Scientist: The target is a DUF1722 domain-containing protein from Bacillaceae, possibly just one domain of it, and the design is a 64-residue minibinder.

Target sequence: MKKETELLWASEKYSVMAKGYNFYKDIQGKMREARSAEDYYEIQRLIADYKQKPYDKKALINTLEHVWGYFKKEAEENDKKHFFSLLNELKELEVVEMDDIPYEMKLFLHYLLQKYPSDFLNQSTFIKK

Starting binder: NDDDDDDNEDLPEVISLAAQLRAALGGKYSEREIRQIVRAIRKLARRQNITSDEALGYVLPYLQ

Backbone model:
Amino acid sequence: MKKETELLWASEKYSVMAKGYNFYKDIQGKMREARSAEDYYEIQRLIADYKQKPYDKKALINTLEHVWGYFKKEAEENDKKHFFSLLNELKELEVVEMDDIPYEMKLFLHYLLQKYPSDFLNQSTFIKK
Amino acid sequence: NDDDDDDNEDLPEVISLAAQLRAALGGKYSEREIRQIVRAIRKLARRQNITSDEALGYVLPYLQ
């Protein structure tokens, strides 16, 4: 149960972070304190519950910046320009919450991942879903 | 020198991309979503200076 929950959390942390940084911190703290199988079952349920929430726009932007960090060192200038152009478009939207990541950003992240592979991001549901 | 035709559904490139997406994705996406994905693919191709078919190749596995 512990190993299964650790693998789940590794794959889900950015999906949860994009819904709210406080939700990410909640799961992170519970993972540090978890001991029993019941603790790990509750963490898995909370991850599922948090994933069902709409994206918080500020949290989504913060999460996208974290993801950009995986590409920053190797990215070409055109990749950087397009990423920040899309990020600025997102910042300019007059919304607090979003139901989904815009396809222009989502598909660009897949393009980046194909061009600059990352084992961690290849297992991340934030990108791969 | 204007990209305002991104929404033009009559362009051969748009029709071809949409047909390829419908065939590969098997009804997983609504027609509205297909249009949004086509726009995103064409924008990716222009901004990264690659063909639309190359852009489709990069992204199609993640849409399935």

Where do they meet?

Colleague: The binder's second and third helices lie across a mostly helical site. Target Tyr103, Leu107, Phe108 and Tyr111 form a hydrophobic patch, bordered by polar residues including Asn78, Asp79, His82, Glu89 and Glu104. All structures and outcomes here are computed, not measured, and may be mistaken.

Scientist: Binder Gln48 hydrogen-bonds to target Asp79 and Tyr111 and rests against Asn78 and Phe108. How does Gln48Asn fare against the incumbent, our best design so far?

Colleague: It is predicted to fare worse. Asn48 keeps only Tyr111 as a partner. Being a carbon shorter, it probably cannot reach the others, and new backbone hydrogen bonds elsewhere do not compensate.

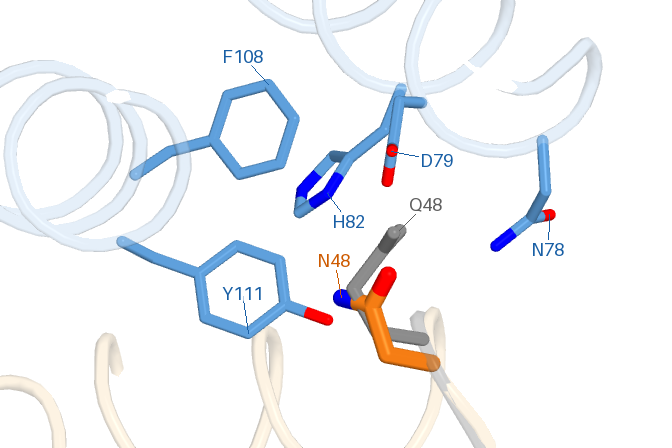
Binder edit Gln48Asn near target Asn78, Asp79 and Tyr111, with the old side chain gray, the new one orange and target residues blue. Only one of the repeated predictions is pictured each time, with dashes for its possible hydrogen bonds; some don't hold up in repeat predictions, and the text doesn't count them.

Scientist: Binder Gln36 lies against target Tyr103. Does the Gln36Ile variant bind less or more avidly?

Colleague: Far less avidly, the prediction says, and it yields no reliable bound structure. Isoleucine branches close to the backbone and may fit beside the ring less well than flexible glutamine.

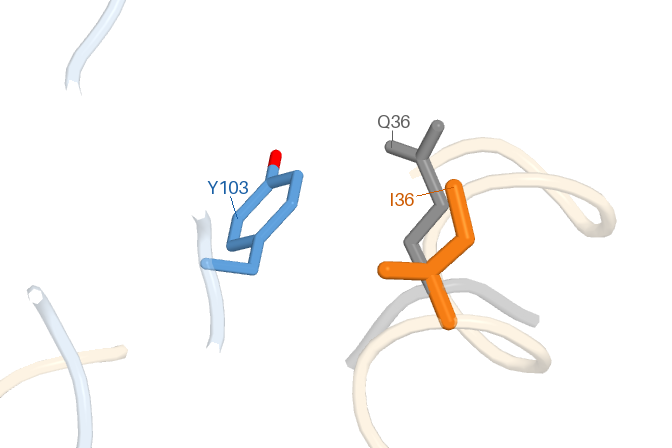
Binder edit Gln36Ile beside target Tyr103.

Scientist: Binder Gly57, in the third helix, makes no lasting contact with the target. Will binding be less tight after Gly57Ala?

Colleague: No, it is predicted to be tighter, so this becomes the incumbent. Ala57 also stays clear of the target, but alanine favors helices more than glycine and may steady this one. Binder Gln48 trades its Phe108 contact for a hydrogen bond to target His82, while the backbones of binder Arg47 and Tyr58 bond to Asn78 and Gln114, respectively.

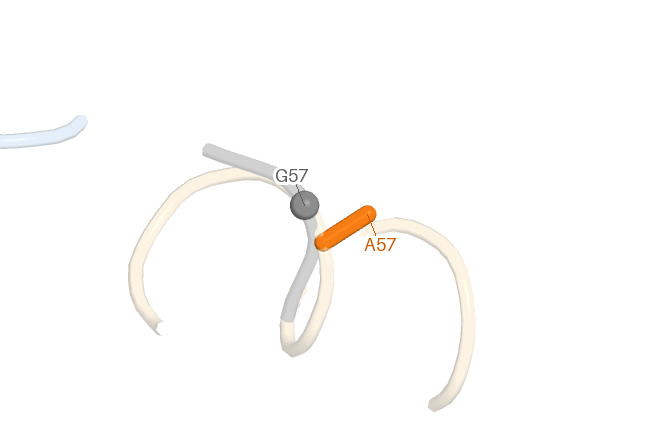
Binder edit Gly57Ala, with no target residue near enough to draw.

Scientist: Binder Leu44 nestles against target Phe108 and Tyr111, while Arg47 touches His82 and hydrogen-bonds to Asn78 and Ser85. How do Leu44Phe and Arg47Lys together affect the design?

Colleague: It probably falls far below the incumbent, with no trustworthy placement on the target. Phenylalanine may crowd the aromatic patch, though the lysine could also contribute.

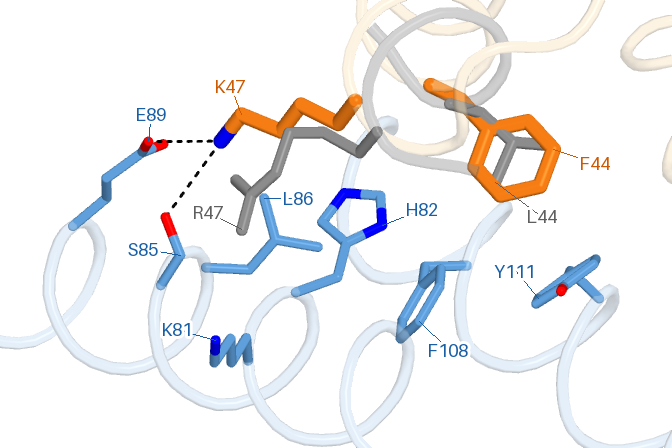
Binder edits Leu44Phe and Arg47Lys near target His82, Ser85, Phe108 and Tyr111.

Scientist: Back at binder Gln36, next to target Tyr103, how does Gln36Phe fare?

Colleague: Far worse, by prediction. Phe36 still meets Tyr103, while binder Gln48 switches a hydrogen bond from target His82 to Asn78. That hardly explains the drop, but both hydrophobic replacements do badly, suggesting that position 36 prefers a flexible polar side chain.

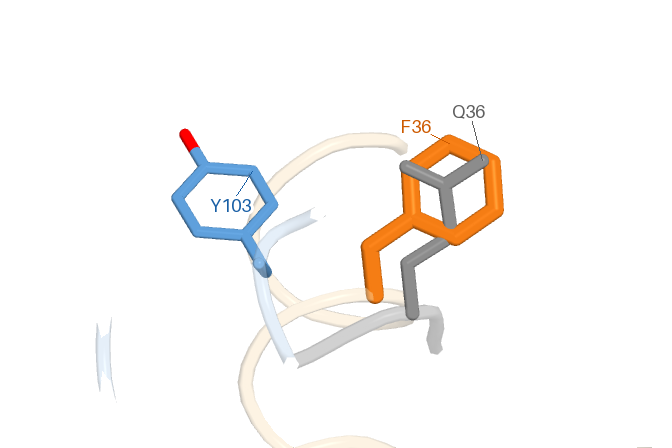
Binder edit Gln36Phe beside target Tyr103.

Scientist: Binder Ile41, in the second helix, only grazes target Leu107. Is the Ile41Ala variant a less or more avid binder?

Colleague: Much less avid, as modelled. Ala41 still brushes Leu107, so target contacts offer no explanation. Isoleucine may fill the binder's own core and brace the helices that face the target.

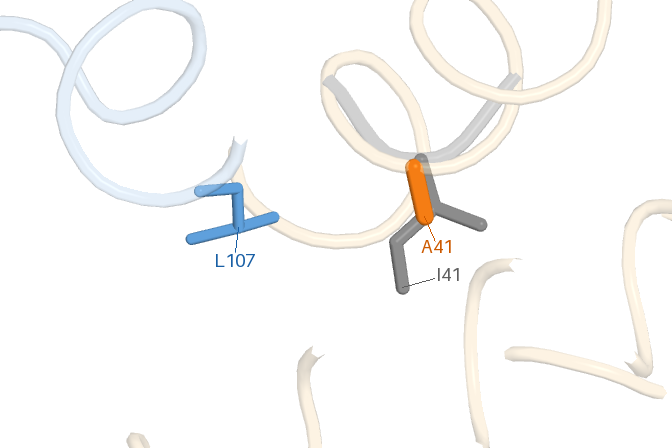
Binder edit Ile41Ala near target Leu107.

Scientist: Binder Ala40 sits against target Tyr103, Glu104 and Leu107, and Tyr58 against Tyr111 and Gln114. Will Ala40Leu with Tyr58His loosen binding?

Colleague: Yes, greatly, according to the prediction, and the complex becomes uncertain. Leucine may be too big for alanine's snug space, and histidine offers less surface than tyrosine. Either could be responsible.

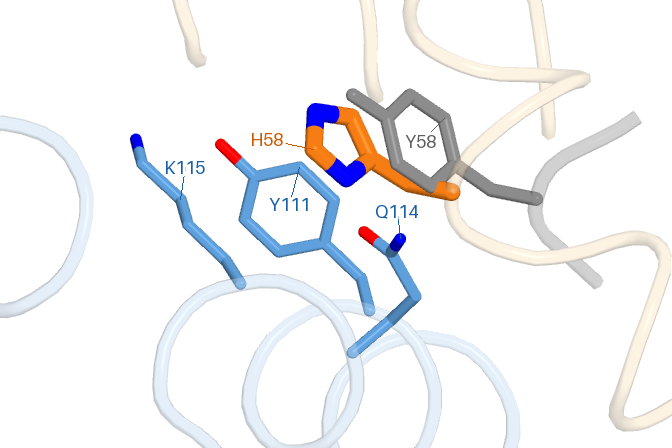
Binder edit Tyr58His near target Tyr111, Gln114 and Lys115.

Scientist: Binder Gln48 hydrogen-bonds to target His82 and Tyr111, and Tyr62 leans on His110 and Lys128. What is the effect of Gln48Arg with Tyr62Arg?

Colleague: The variant likely trails the incumbent by a wide margin, and no dependable binding arrangement emerges. Both edits bring positive charge toward target lysines, Lys115 and Lys128, and one removes an aromatic ring. Their effects cannot be separated.

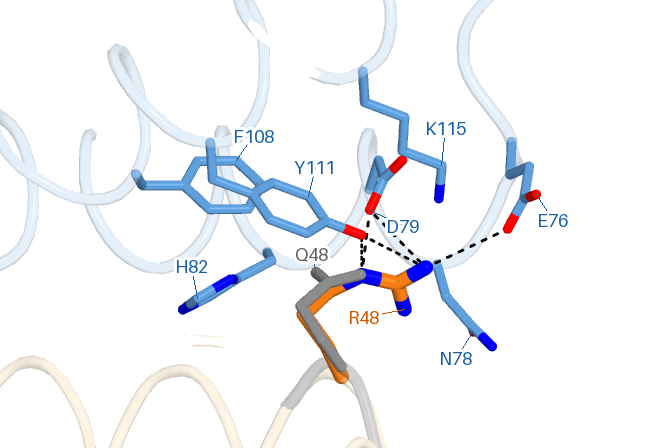
Binder edit Gln48Arg near target Asp79, His82, Tyr111 and Lys115.

Scientist: Binder Lys43 touches target Leu86 and forms salt bridges with Glu89 and Glu104. How does Lys43Arg compare?

Colleague: It is predicted to fare about equally, so the incumbent stays. Arg43 keeps the Glu89 bridge, and binder Arg39 picks up Glu104. Both acids still have a positive partner, which may explain the tie.

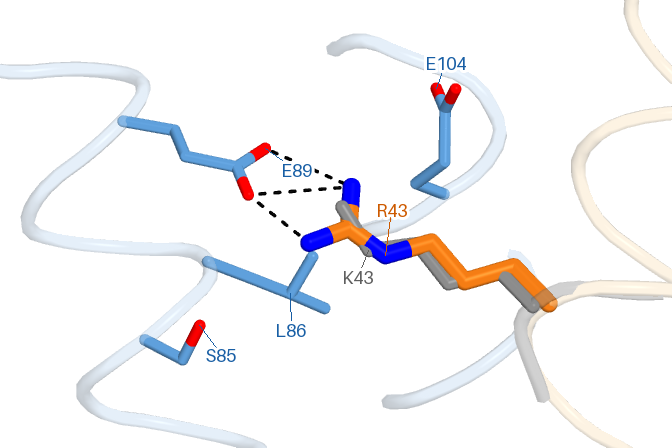
Binder edit Lys43Arg near target Leu86, Glu89 and Glu104.

Scientist: Now that same Lys43Arg comes with Val59Trp, where the binder's valine contacts target Leu107. Less avid or more?

Colleague: Far less avid in the prediction, with no credible docked structure. Since Lys43Arg alone is about neutral, suspicion falls on tryptophan, probably too bulky for the space beside Leu107.

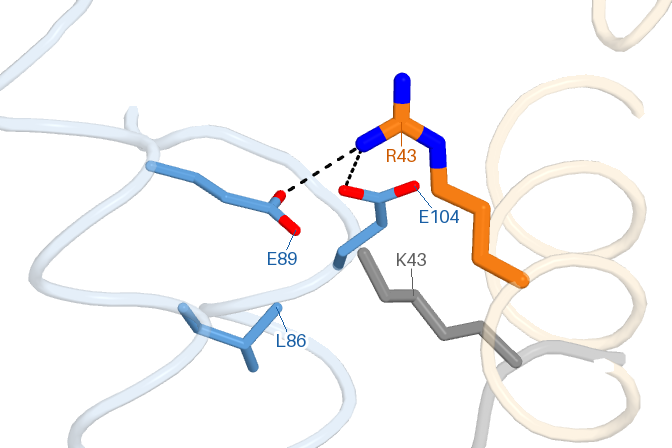
Binder edit Lys43Arg, from the paired variant, near target Leu86, Glu89 and Glu104.

Scientist: Binder Arg47 contacts target Asn78, His82 and Ser85, and Gln48 contacts His82 and Tyr111. Is the target held less tightly after Arg47Val with Gln48Arg?

Colleague: Yes, the computed hold is much weaker. Val47 retains only His82. Arg48 keeps Tyr111 and forms salt bridges with target Glu76 and Asp79, but loses His82 and approaches the positive Lys115. That repulsion, or valine's short reach and poor fit to helices, may outweigh the new bridges.

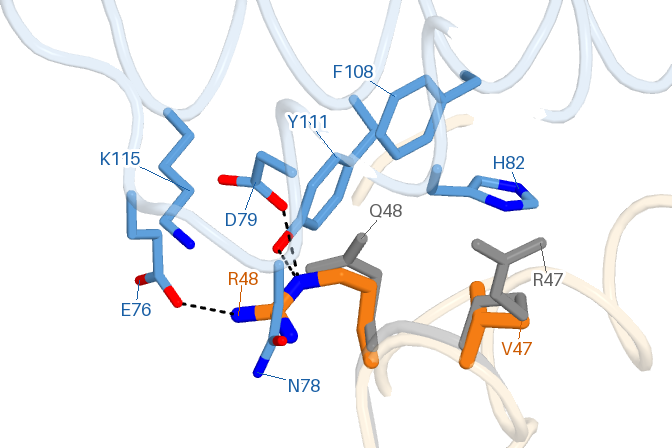
Binder edits Arg47Val and Gln48Arg near target Glu76, Asp79, His82, Tyr111 and Lys115.

Scientist: Neither binder Asp2, in a loop, nor Ile15, in the first helix, consistently touches the target. What do Asp2Glu and Ile15Arg do together?

Colleague: The variant probably outperforms the incumbent, and both edits carry forward. Neither new residue engages the target, so contacts cannot account for the gain. Arginine might suit the binder's surface better, but neither edit is tested alone.

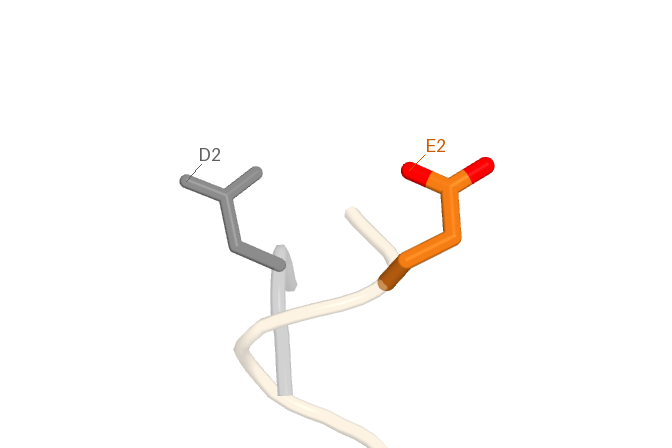
Binder edits Asp2Glu and Ile15Arg, with no target residue within drawing range.

Scientist: Binder Arg47 and Gln48 still span target Asn78, His82, Ser85 and Tyr111. How does Arg47Trp with Gln48Leu fare?

Colleague: The forecast is far worse. Trp47 lies against Asn78, Lys81 and His82, and Leu48 against Tyr111, but the hydrogen bonds at both positions vanish. Binder Lys43 also loses its Glu104 bridge, and Leu44 its Tyr111 contact. Added bulk or the missing amide may unsettle the helix's seating.

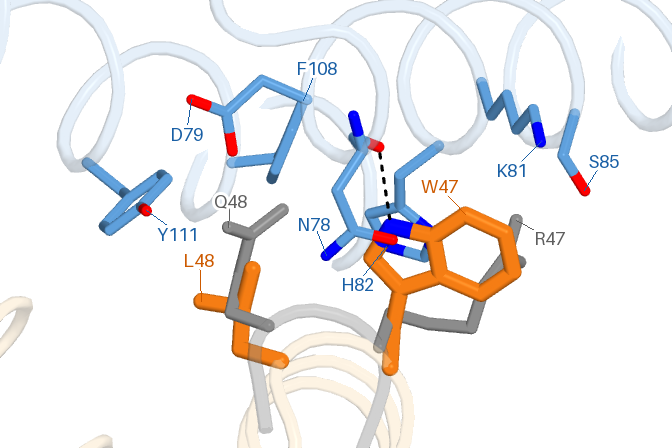
Binder edits Arg47Trp and Gln48Leu near target Asn78, Lys81, His82 and Tyr111.

Scientist: Take Arg47Met alone, replacing the binder arginine that touches target His82 and bonds to Asn78 and Ser85. Is binding less or more avid?

Colleague: More avid, as predicted, making this the incumbent. Met47 gives up Ser85 but keeps the His82 contact and the backbone hydrogen bond to Asn78. A slender, neutral chain plausibly covers His82 without placing positive charge near target Lys81.

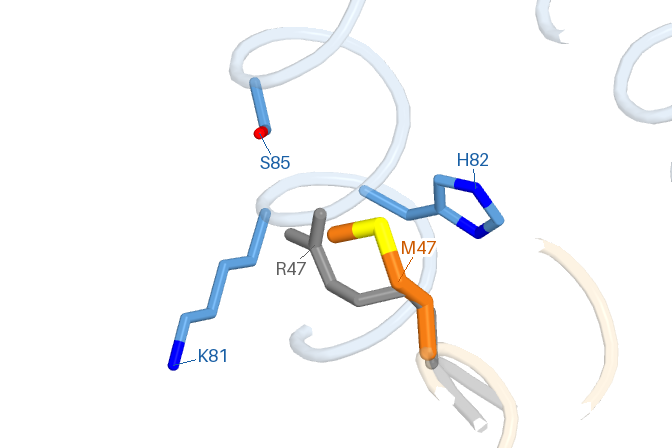
Binder edit Arg47Met near target Lys81, His82 and Ser85.

Scientist: Binder Arg39 just skims target Glu104, and Val59 rests on Leu107. Will Arg39Ile with Val59Ser weaken binding?

Colleague: No, it is expected to tighten, and both edits are kept. Ile39 still skims Glu104 and Ser59 still meets Leu107, so the contacts reveal no cause. A small residue at 59 may let the helix sit closer, consistent with the tryptophan result, but the credit could belong to either edit.

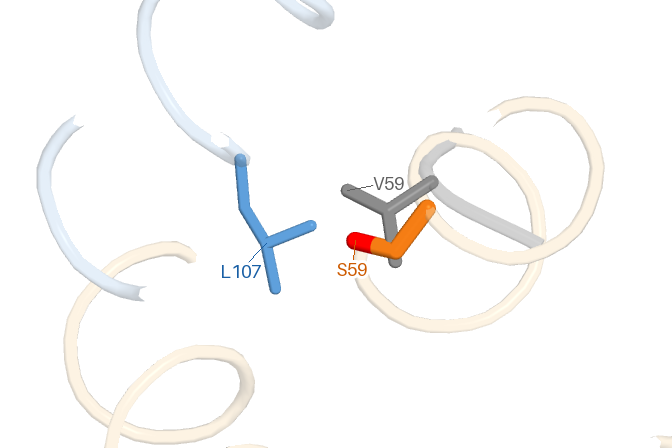
Binder edit Val59Ser beside target Leu107.

Scientist: Binder Ile39 has that faint contact with target Glu104, and Leu44 sits against Phe108 and Tyr111. How do Ile39Val and Leu44Arg affect the design?

Colleague: It probably performs far below the incumbent, and its position on the target is unresolved. Burying arginine's charge against aromatic rings seems a likelier cause than trimming a peripheral residue, although the pair leaves that open.

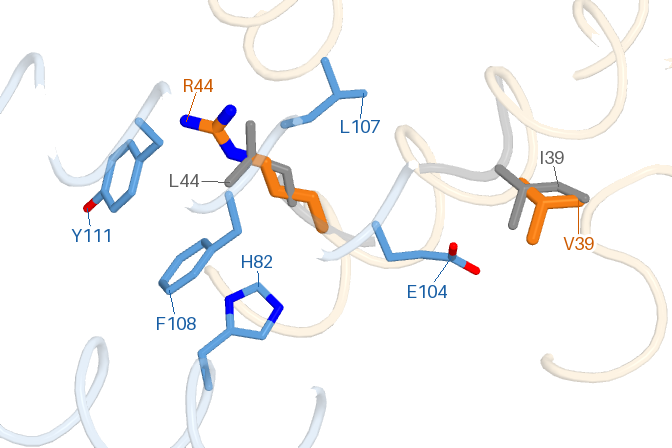
Binder edits Ile39Val and Leu44Arg near target Glu104, Phe108 and Tyr111.

Scientist: Which design is best overall?

Colleague: The one carrying Asp2Glu, Ile15Arg, Arg39Ile, Arg47Met, Gly57Ala and Val59Ser. It is predicted to be far better than the start, with a confidently modelled interface.

Final binder: NEDDDDDNEDLPEVRSLAAQLRAALGGKYSEREIRQIVIAIRKLARMQNITSDEALAYSLPYLQ

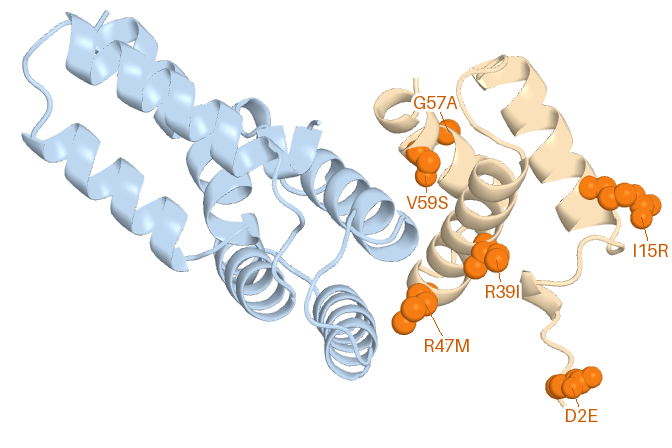
The final complex, with the target pale blue, the binder pale orange and side chains that differ from the start as orange spheres.

Scientist: What does this target want from a binder?

Colleague: The predictions favor close packing over its hydrophobic patch: binder Gln36 and Ile37 on Tyr103, small Ala40 and Ser59 plus Leu63 by Leu107, and Leu44 on Phe108 and Tyr111. Aromatic binder Tyr58 covers Tyr111 and Gln114, while Tyr62 covers His110 and Lys128.

At the polar border, they favor lysine or arginine at binder position 43 facing target Glu89 and Glu104, methionine at 47 over His82, and glutamine at 48 to hydrogen-bond with His82 and Tyr111. Alanine at 57 and isoleucine at 41 seem to support the binder's fold.

They disfavor isoleucine or phenylalanine at 36, shortening 41 or 48, and probably tryptophan at 59. On weaker evidence from paired edits, they also argue against bulk at 40, bulk or charge at 44, arginine or leucine at 48, and replacing the tyrosines at 58 and 62.